Reshaping a nanobody against a DUF1801 protein

The target is a DUF1801 domain-containing protein from Planctomycetia, possibly a single domain of it.

Target sequence: MVDLDLRKLSAPIEALRPEIKQAYANLDRKWEAIADCLKPVPVAVSYAYFQDEGDFDCLVWQKWNGKKRICIQVNVFKQQSAYGGGDYETTTTPYEEWSAEQRAYMLRHVPGLFEAAEKQTREFIEQTKN

Starting nanobody, numbered sequentially along the chain: QVQLQESGGGLVQPGGSLRLSCAASGSILSIVMTGWYRQPPGKQREWVATIFNDGVLKYADSVKGRFAISRDNAKNTVYLQMNDLKPEDTAVYYCNAVKEGRNSWGQGTQVTVSS

Structure prediction before any mutation:
């Protein structure tokens, strides 16, 4: 087996560190700006971007740890045992906890989240006229 | 935590209709999704339909065209209209709602379709 020279193999990646750092900062600024644009929305919003039967992955604008945040919400029906009923598991992760790959990928779903936000805001306004 | 209460179950003949209700404590506008599930005798609970708070509706293939999910925001209630009922629709029906990253179940209501 040829010995691995990890310093030589990794050198091109190490040279990218400043650009990697800048990419992370750019993604953070984008998501902060997106969240700032949603601040006027007075209600919770969900946009389902993935479905497998009754399991849904959603991009949501909702209360998390005391204030509204953009989060991924994963909803999965989890069977516990052959003898018991199932349980529905909901896992919510704010954008600050996403990987860089997730932050970049989820940008494609921002238009759908904003369309859902408009619809839900209009529904809220209409309900106040009762 | 939102509290949910199902009602409207009963005994019905094949081809008949029933309307289930899922009443929520408080405003359903803060509930991002509500779903109906059912547990047939001796089987695992299975998904039936989901309504999202922006009005998007989703259905399991086995009920498409026969069942309709809807909501009445003024009454804080989600409905499941079940038409053209079949014996395989016999189950305890549960509603589930997701609010602030947490889901809650109702107690269930029995639907029996028998000739």

All structures and outcomes here are model predictions, and none has been checked by experiment.

Problem, step 1. What does K58N, in the binder's CDR2, do to the starting design?

Solution. The replacement is predicted to stabilize the complex, and it is carried forward in the running best. The lysine lay against target Q51 and F56, whereas asparagine only grazes target Q51 and E53. Contacts shift elsewhere: binder S27 gains a hydrogen bond to target Q127 and binder R45 to the backbone of target G86, while binder V32 and N53 lose bonds to target S46 and A44. The benefit may come from this resettling, since the new side chain itself touches so little.

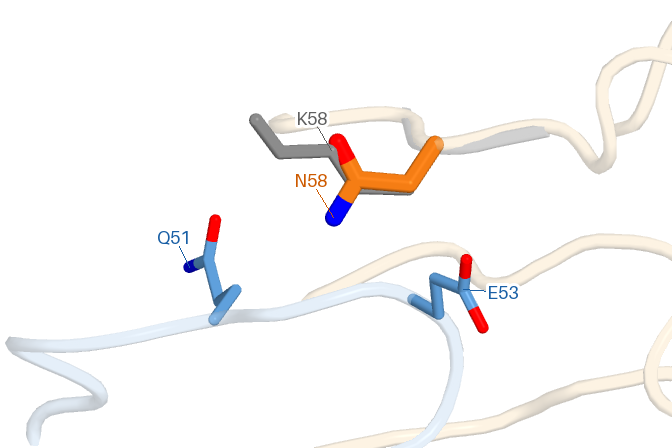
K58N near target Q51 and E53, with the old binder overlaid on the new pose, the old side chain gray, the new one orange and target residues blue. Only one of the repeated predictions is pictured each time, with dashes for its possible hydrogen bonds; the description keeps to bonds found in a majority of the models.

Problem, step 2. How does the running best respond to T50Y, also in CDR2?

Solution. It ranks lower, so T50 stays. Threonine only brushed target E53 and G54. Tyrosine rests against target Q51 and G54 and hydrogen-bonds to the backbone of target D55. However, binder N103 loses contact with target Y88, the bond to target Q127 disappears, and binder D61 comes near the similarly negative target E53. The large ring seems to win local contacts at the expense of the wider fit.

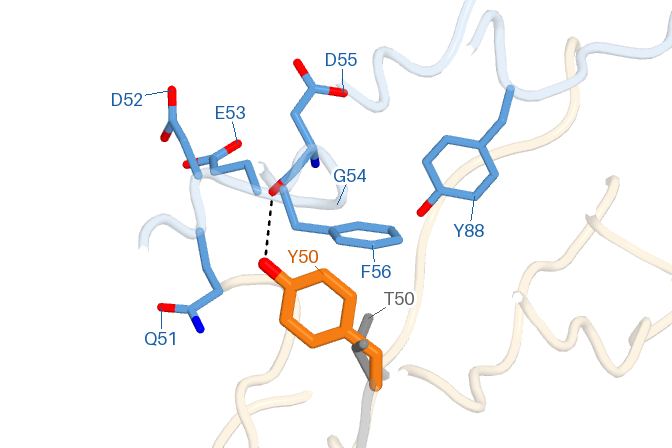
T50Y beside the target stretch from Q51 to F56.

Problem, step 3. What follows from F52H in CDR2?

Solution. A large destabilization is predicted, and F52 is retained. Phenylalanine sits against target A48, Q51 and F56, a largely nonpolar patch. With histidine, no reliable binding arrangement emerges, so there are no new contacts to examine. A smaller, more polar ring is probably a poor partner for this surface.

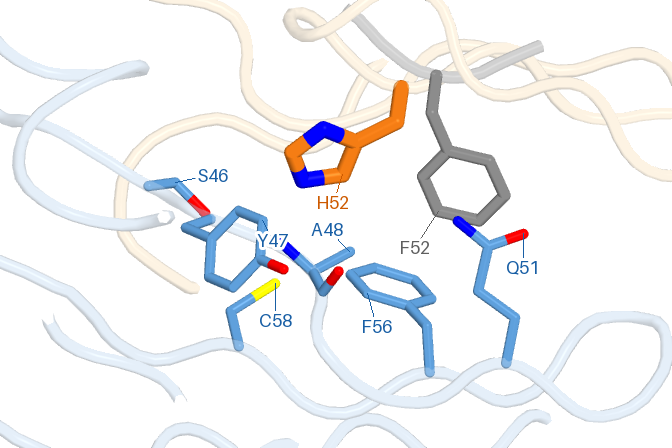
F52H with target residues including A48, Q51 and F56.

Problem, step 4. How does N53L fare in the same loop?

Solution. The design ranks lower and is set aside. Asparagine hydrogen-bonded to the backbone of target S46, and its own backbone bonded to target K119. Leucine makes neither bond and leans on target Q120 instead. The bond from binder G101 to target Q73 also goes. Nonpolar contact apparently does not repay the lost polar ones.

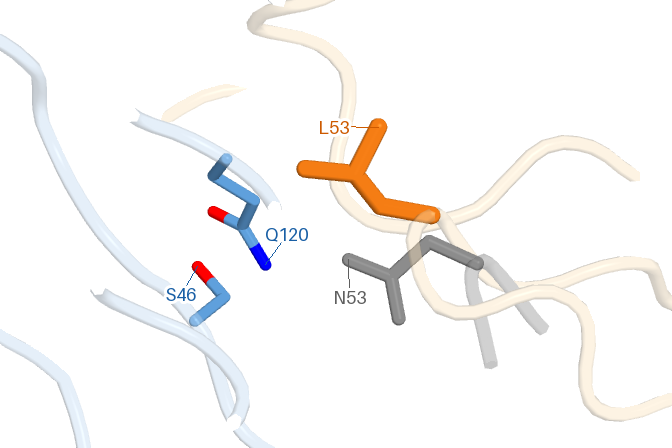
N53L alongside target S46 and Q120.

Problem, step 5. What is the effect of N103Y in the binder's CDR3?

Solution. It is predicted to destabilize the complex, so the running best is unchanged. Asparagine touched target Y88. Tyrosine keeps that contact, lies against target N75 and hydrogen-bonds to target N75 and T90, while binder G101 loses its bond to target Q73. The local gains do not explain the result, though polar groups can cost more to remove from water than their new bonds return.

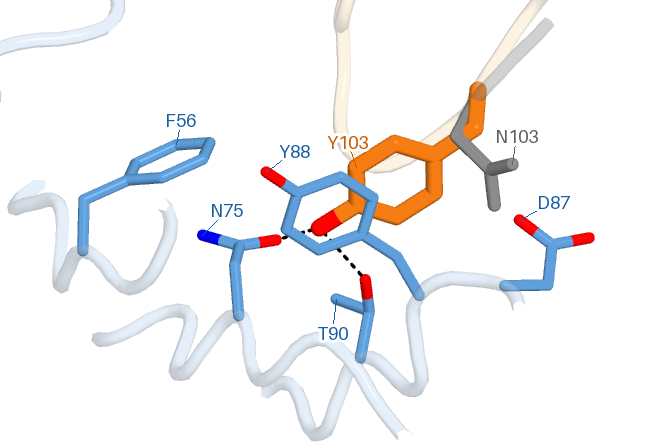
N103Y among target F56, N75, D87, Y88 and T90.

Problem, step 6. Where does E100Q, in CDR3, leave the design?

Solution. It ranks below the running best and is dropped. Glutamate and glutamine both rest on target A44. Elsewhere, binder L29 and S30 gain contacts, but binder R45 and N103 lose theirs with target F77 and Y88. The negative charge may help position the loop, although no salt bridge is seen to support this.

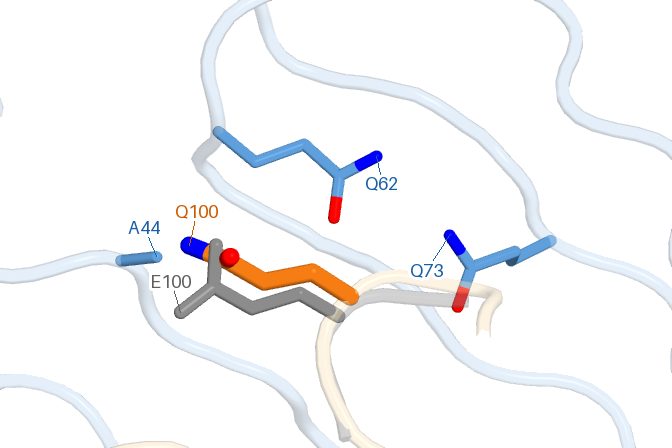
E100Q near target A44, Q62 and Q73.

Problem, step 7. What happens with N96K at the base of CDR3?

Solution. This design ranks far lower, and N96 remains. Asparagine sits against the ring of target Y88, whereas the lysine variant cannot be placed on the target with confidence. A plausible reason is that a long, charged side chain is hard to accommodate where this aromatic residue meets the binder.

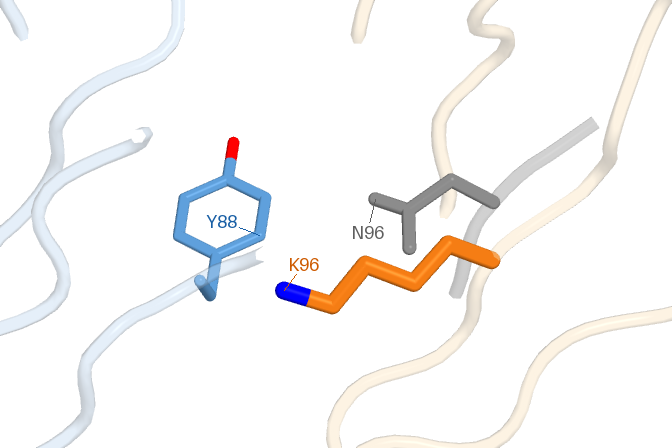
N96K next to target Y88.

Problem, step 8. How does G101P in CDR3 compare with the running best?

Solution. The model predicts a less stable complex, so glycine stays. The glycine backbone hydrogen-bonded to target Q73, but proline has no lasting contact with the target. The neighboring binder E100 and N103 lose contact with target A44 and Y88, despite new bonds from CDR2. Proline lacks a backbone NH and restricts backbone angles, either of which could unsettle this loop.

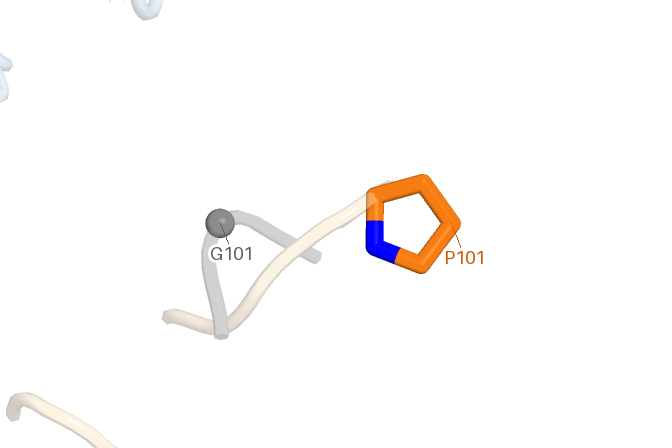
G101P with the old binder overlaid on the new pose and no target residue near enough to draw.

Problem, step 9. What does N96F do at the base of CDR3?

Solution. The ranking is essentially unchanged, and the replacement is not adopted. Phenylalanine lies against target Y88, as asparagine did. Binder N103 gains a bond to that residue's backbone, while binder S27 and Q44 lose contact with target Q127 and G84. Since a ring is tolerated, lysine's trouble here was more likely charge than bulk.

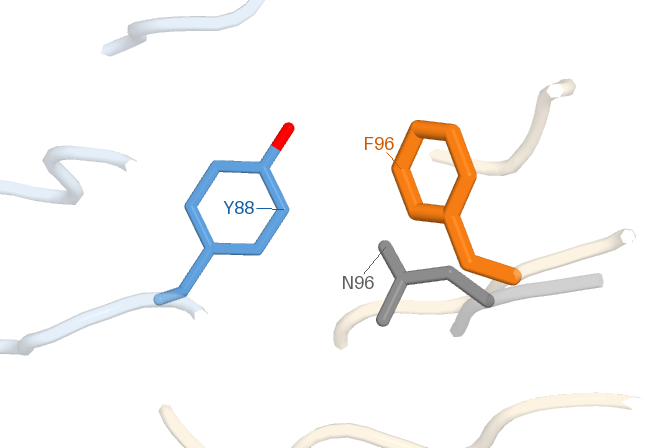
N96F next to target Y88.

Problem, step 10. What comes of N53D in CDR2?

Solution. It is predicted to destabilize the complex substantially and is discarded. Aspartate keeps the backbone bond to target K119 and bonds to target Q120, but loses asparagine's bond to the backbone of target S46. The two side chains have similar shapes, so the likely causes are the added charge and the loss of the amide as a hydrogen-bond donor.

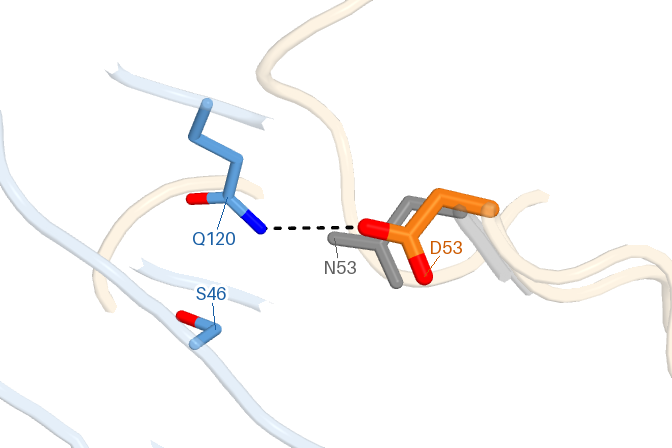
N53D alongside target S46 and Q120.

Problem, step 11. How does N53G fare at that position?

Solution. It ranks lower, leaving N53 in place. Glycine trades the bonds to target S46 and K119 for a backbone bond to target Q120. Binder D54 picks up target K119, but binder E100 and G101 lose their contacts. Leucine, aspartate and glycine all give up the S46 bond, which suggests that the amide helps seat this loop.

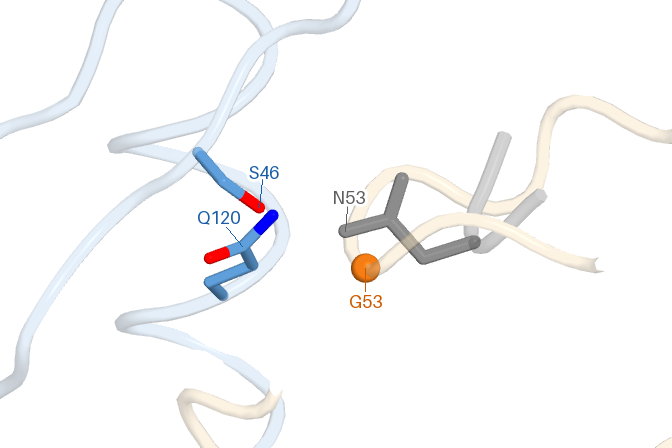
N53G alongside target S46 and Q120.

Problem, step 12. What is the outcome of E100N in CDR3?

Solution. A much less stable complex is predicted, and E100 is kept. Glutamate rested on target A44, while the shorter asparagine only skims target A44, S46, Q62 and Q73. Glutamine removed the charge at a smaller cost, so both charge and reach may matter.

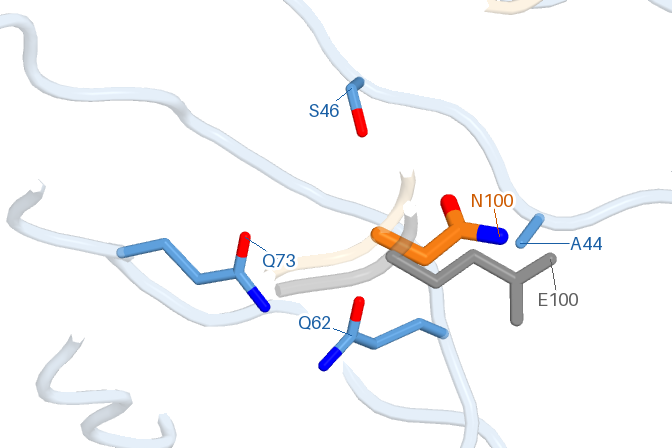
E100N near target A44, S46, Q62 and Q73.

Problem, step 13. How does the design respond to N103F in CDR3?

Solution. It ranks higher and becomes the running best, now K58N+N103F. Where asparagine touched target Y88, phenylalanine nestles against target F56, N75 and Y88. Binder W47 takes up contact with target F77 as binder R45 loses it, and binder Q44 reaches target G85. Tyrosine differs only by a hydroxyl, yet it missed target F56 and ranked lower. The hydroxyl's bonds may have held that ring in a less favorable position.

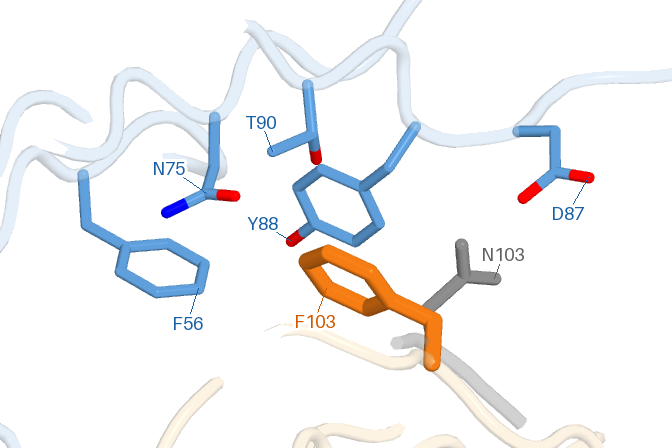
N103F among target F56, N75, D87, Y88 and T90.

Problem, step 14. What does S27D do in the binder's CDR1?

Solution. The replacement is predicted to destabilize the complex and is left out. Serine by now only brushes target Q127, and aspartate makes no consistent target contact. Binder Q44 also loses target G85. These small differences do not clearly explain the outcome.

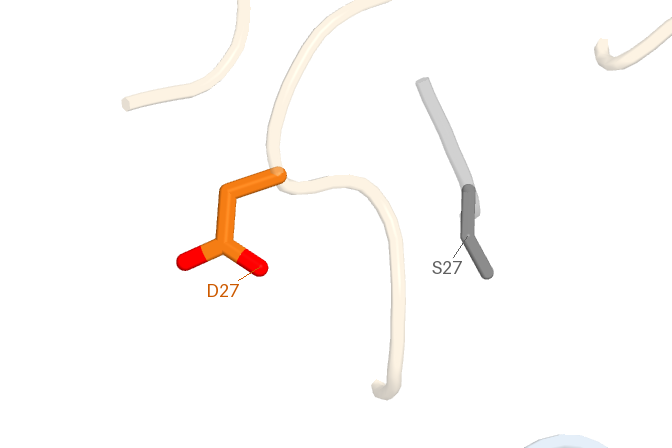
S27D with the old binder overlaid on the new pose and no target residue near enough to draw.

Problem, step 15. What is the effect of L29Y in CDR1?

Solution. Stabilization is predicted, and the replacement joins the running best. Leucine lay against target E123. Tyrosine keeps that contact and extends to target V43 and F124. New hydrogen bonds run from the backbones of binder G26 and I28 to target Q127, and from the backbone of binder S30 to target E123. The larger ring seems to fill a nonpolar patch and settle the loop along the target's helix.

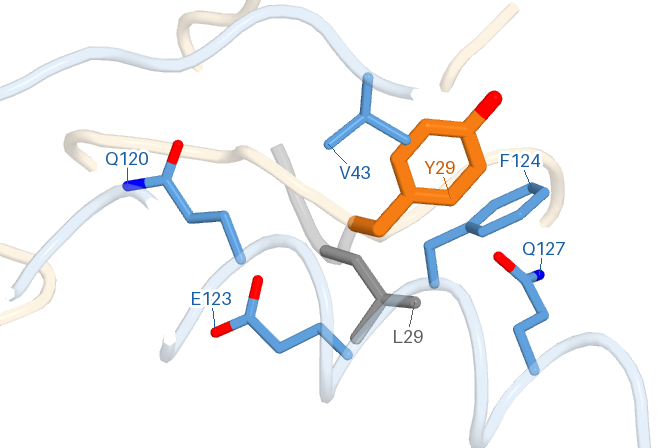
L29Y among target V43, Q120, E123, F124 and Q127.

The best design overall is K58N+N103F+L29Y. It ranks far higher than the start, and its interface is predicted with confidence.

Final sequence: QVQLQESGGGLVQPGGSLRLSCAASGSIYSIVMTGWYRQPPGKQREWVATIFNDGVLNYADSVKGRFAISRDNAKNTVYLQMNDLKPEDTAVYYCNAVKEGRFSWGQGTQVTVSS

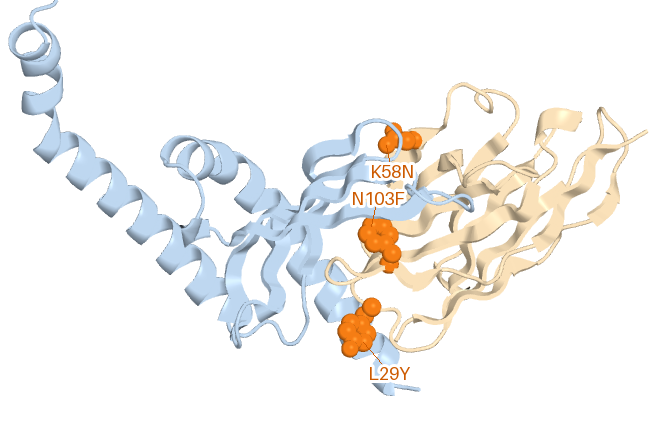
The final complex, with the target pale blue, the binder pale orange and the side chains that differ from the start as orange spheres.

For this target, the predictions favor aromatic side chains at three binder positions: phenylalanine at 52 against target A48, Q51 and F56, phenylalanine at 103 against target F56, N75 and Y88, and tyrosine at 29 against target V43, E123 and F124. Binder M33, Y37 and W47 add to the cover over target F56, F77 and Y88, though they were never varied.

Around these rings, the predictions favor asparagine at binder 53, although its S46 bond is absent from the final model, and asparagine over lysine at 58. They also favor glutamate at 100, glycine at 101, and either asparagine or phenylalanine at 96.

The replacements most strongly disfavored are histidine at binder 52, aspartate at 53, lysine at 96 and asparagine at 100. Tyrosine at 50 or 103 is also best avoided, despite its new hydrogen bonds, as are aspartate at 27 and proline at 101. In these models, an added contact is worth judging by what happens across the rest of the interface.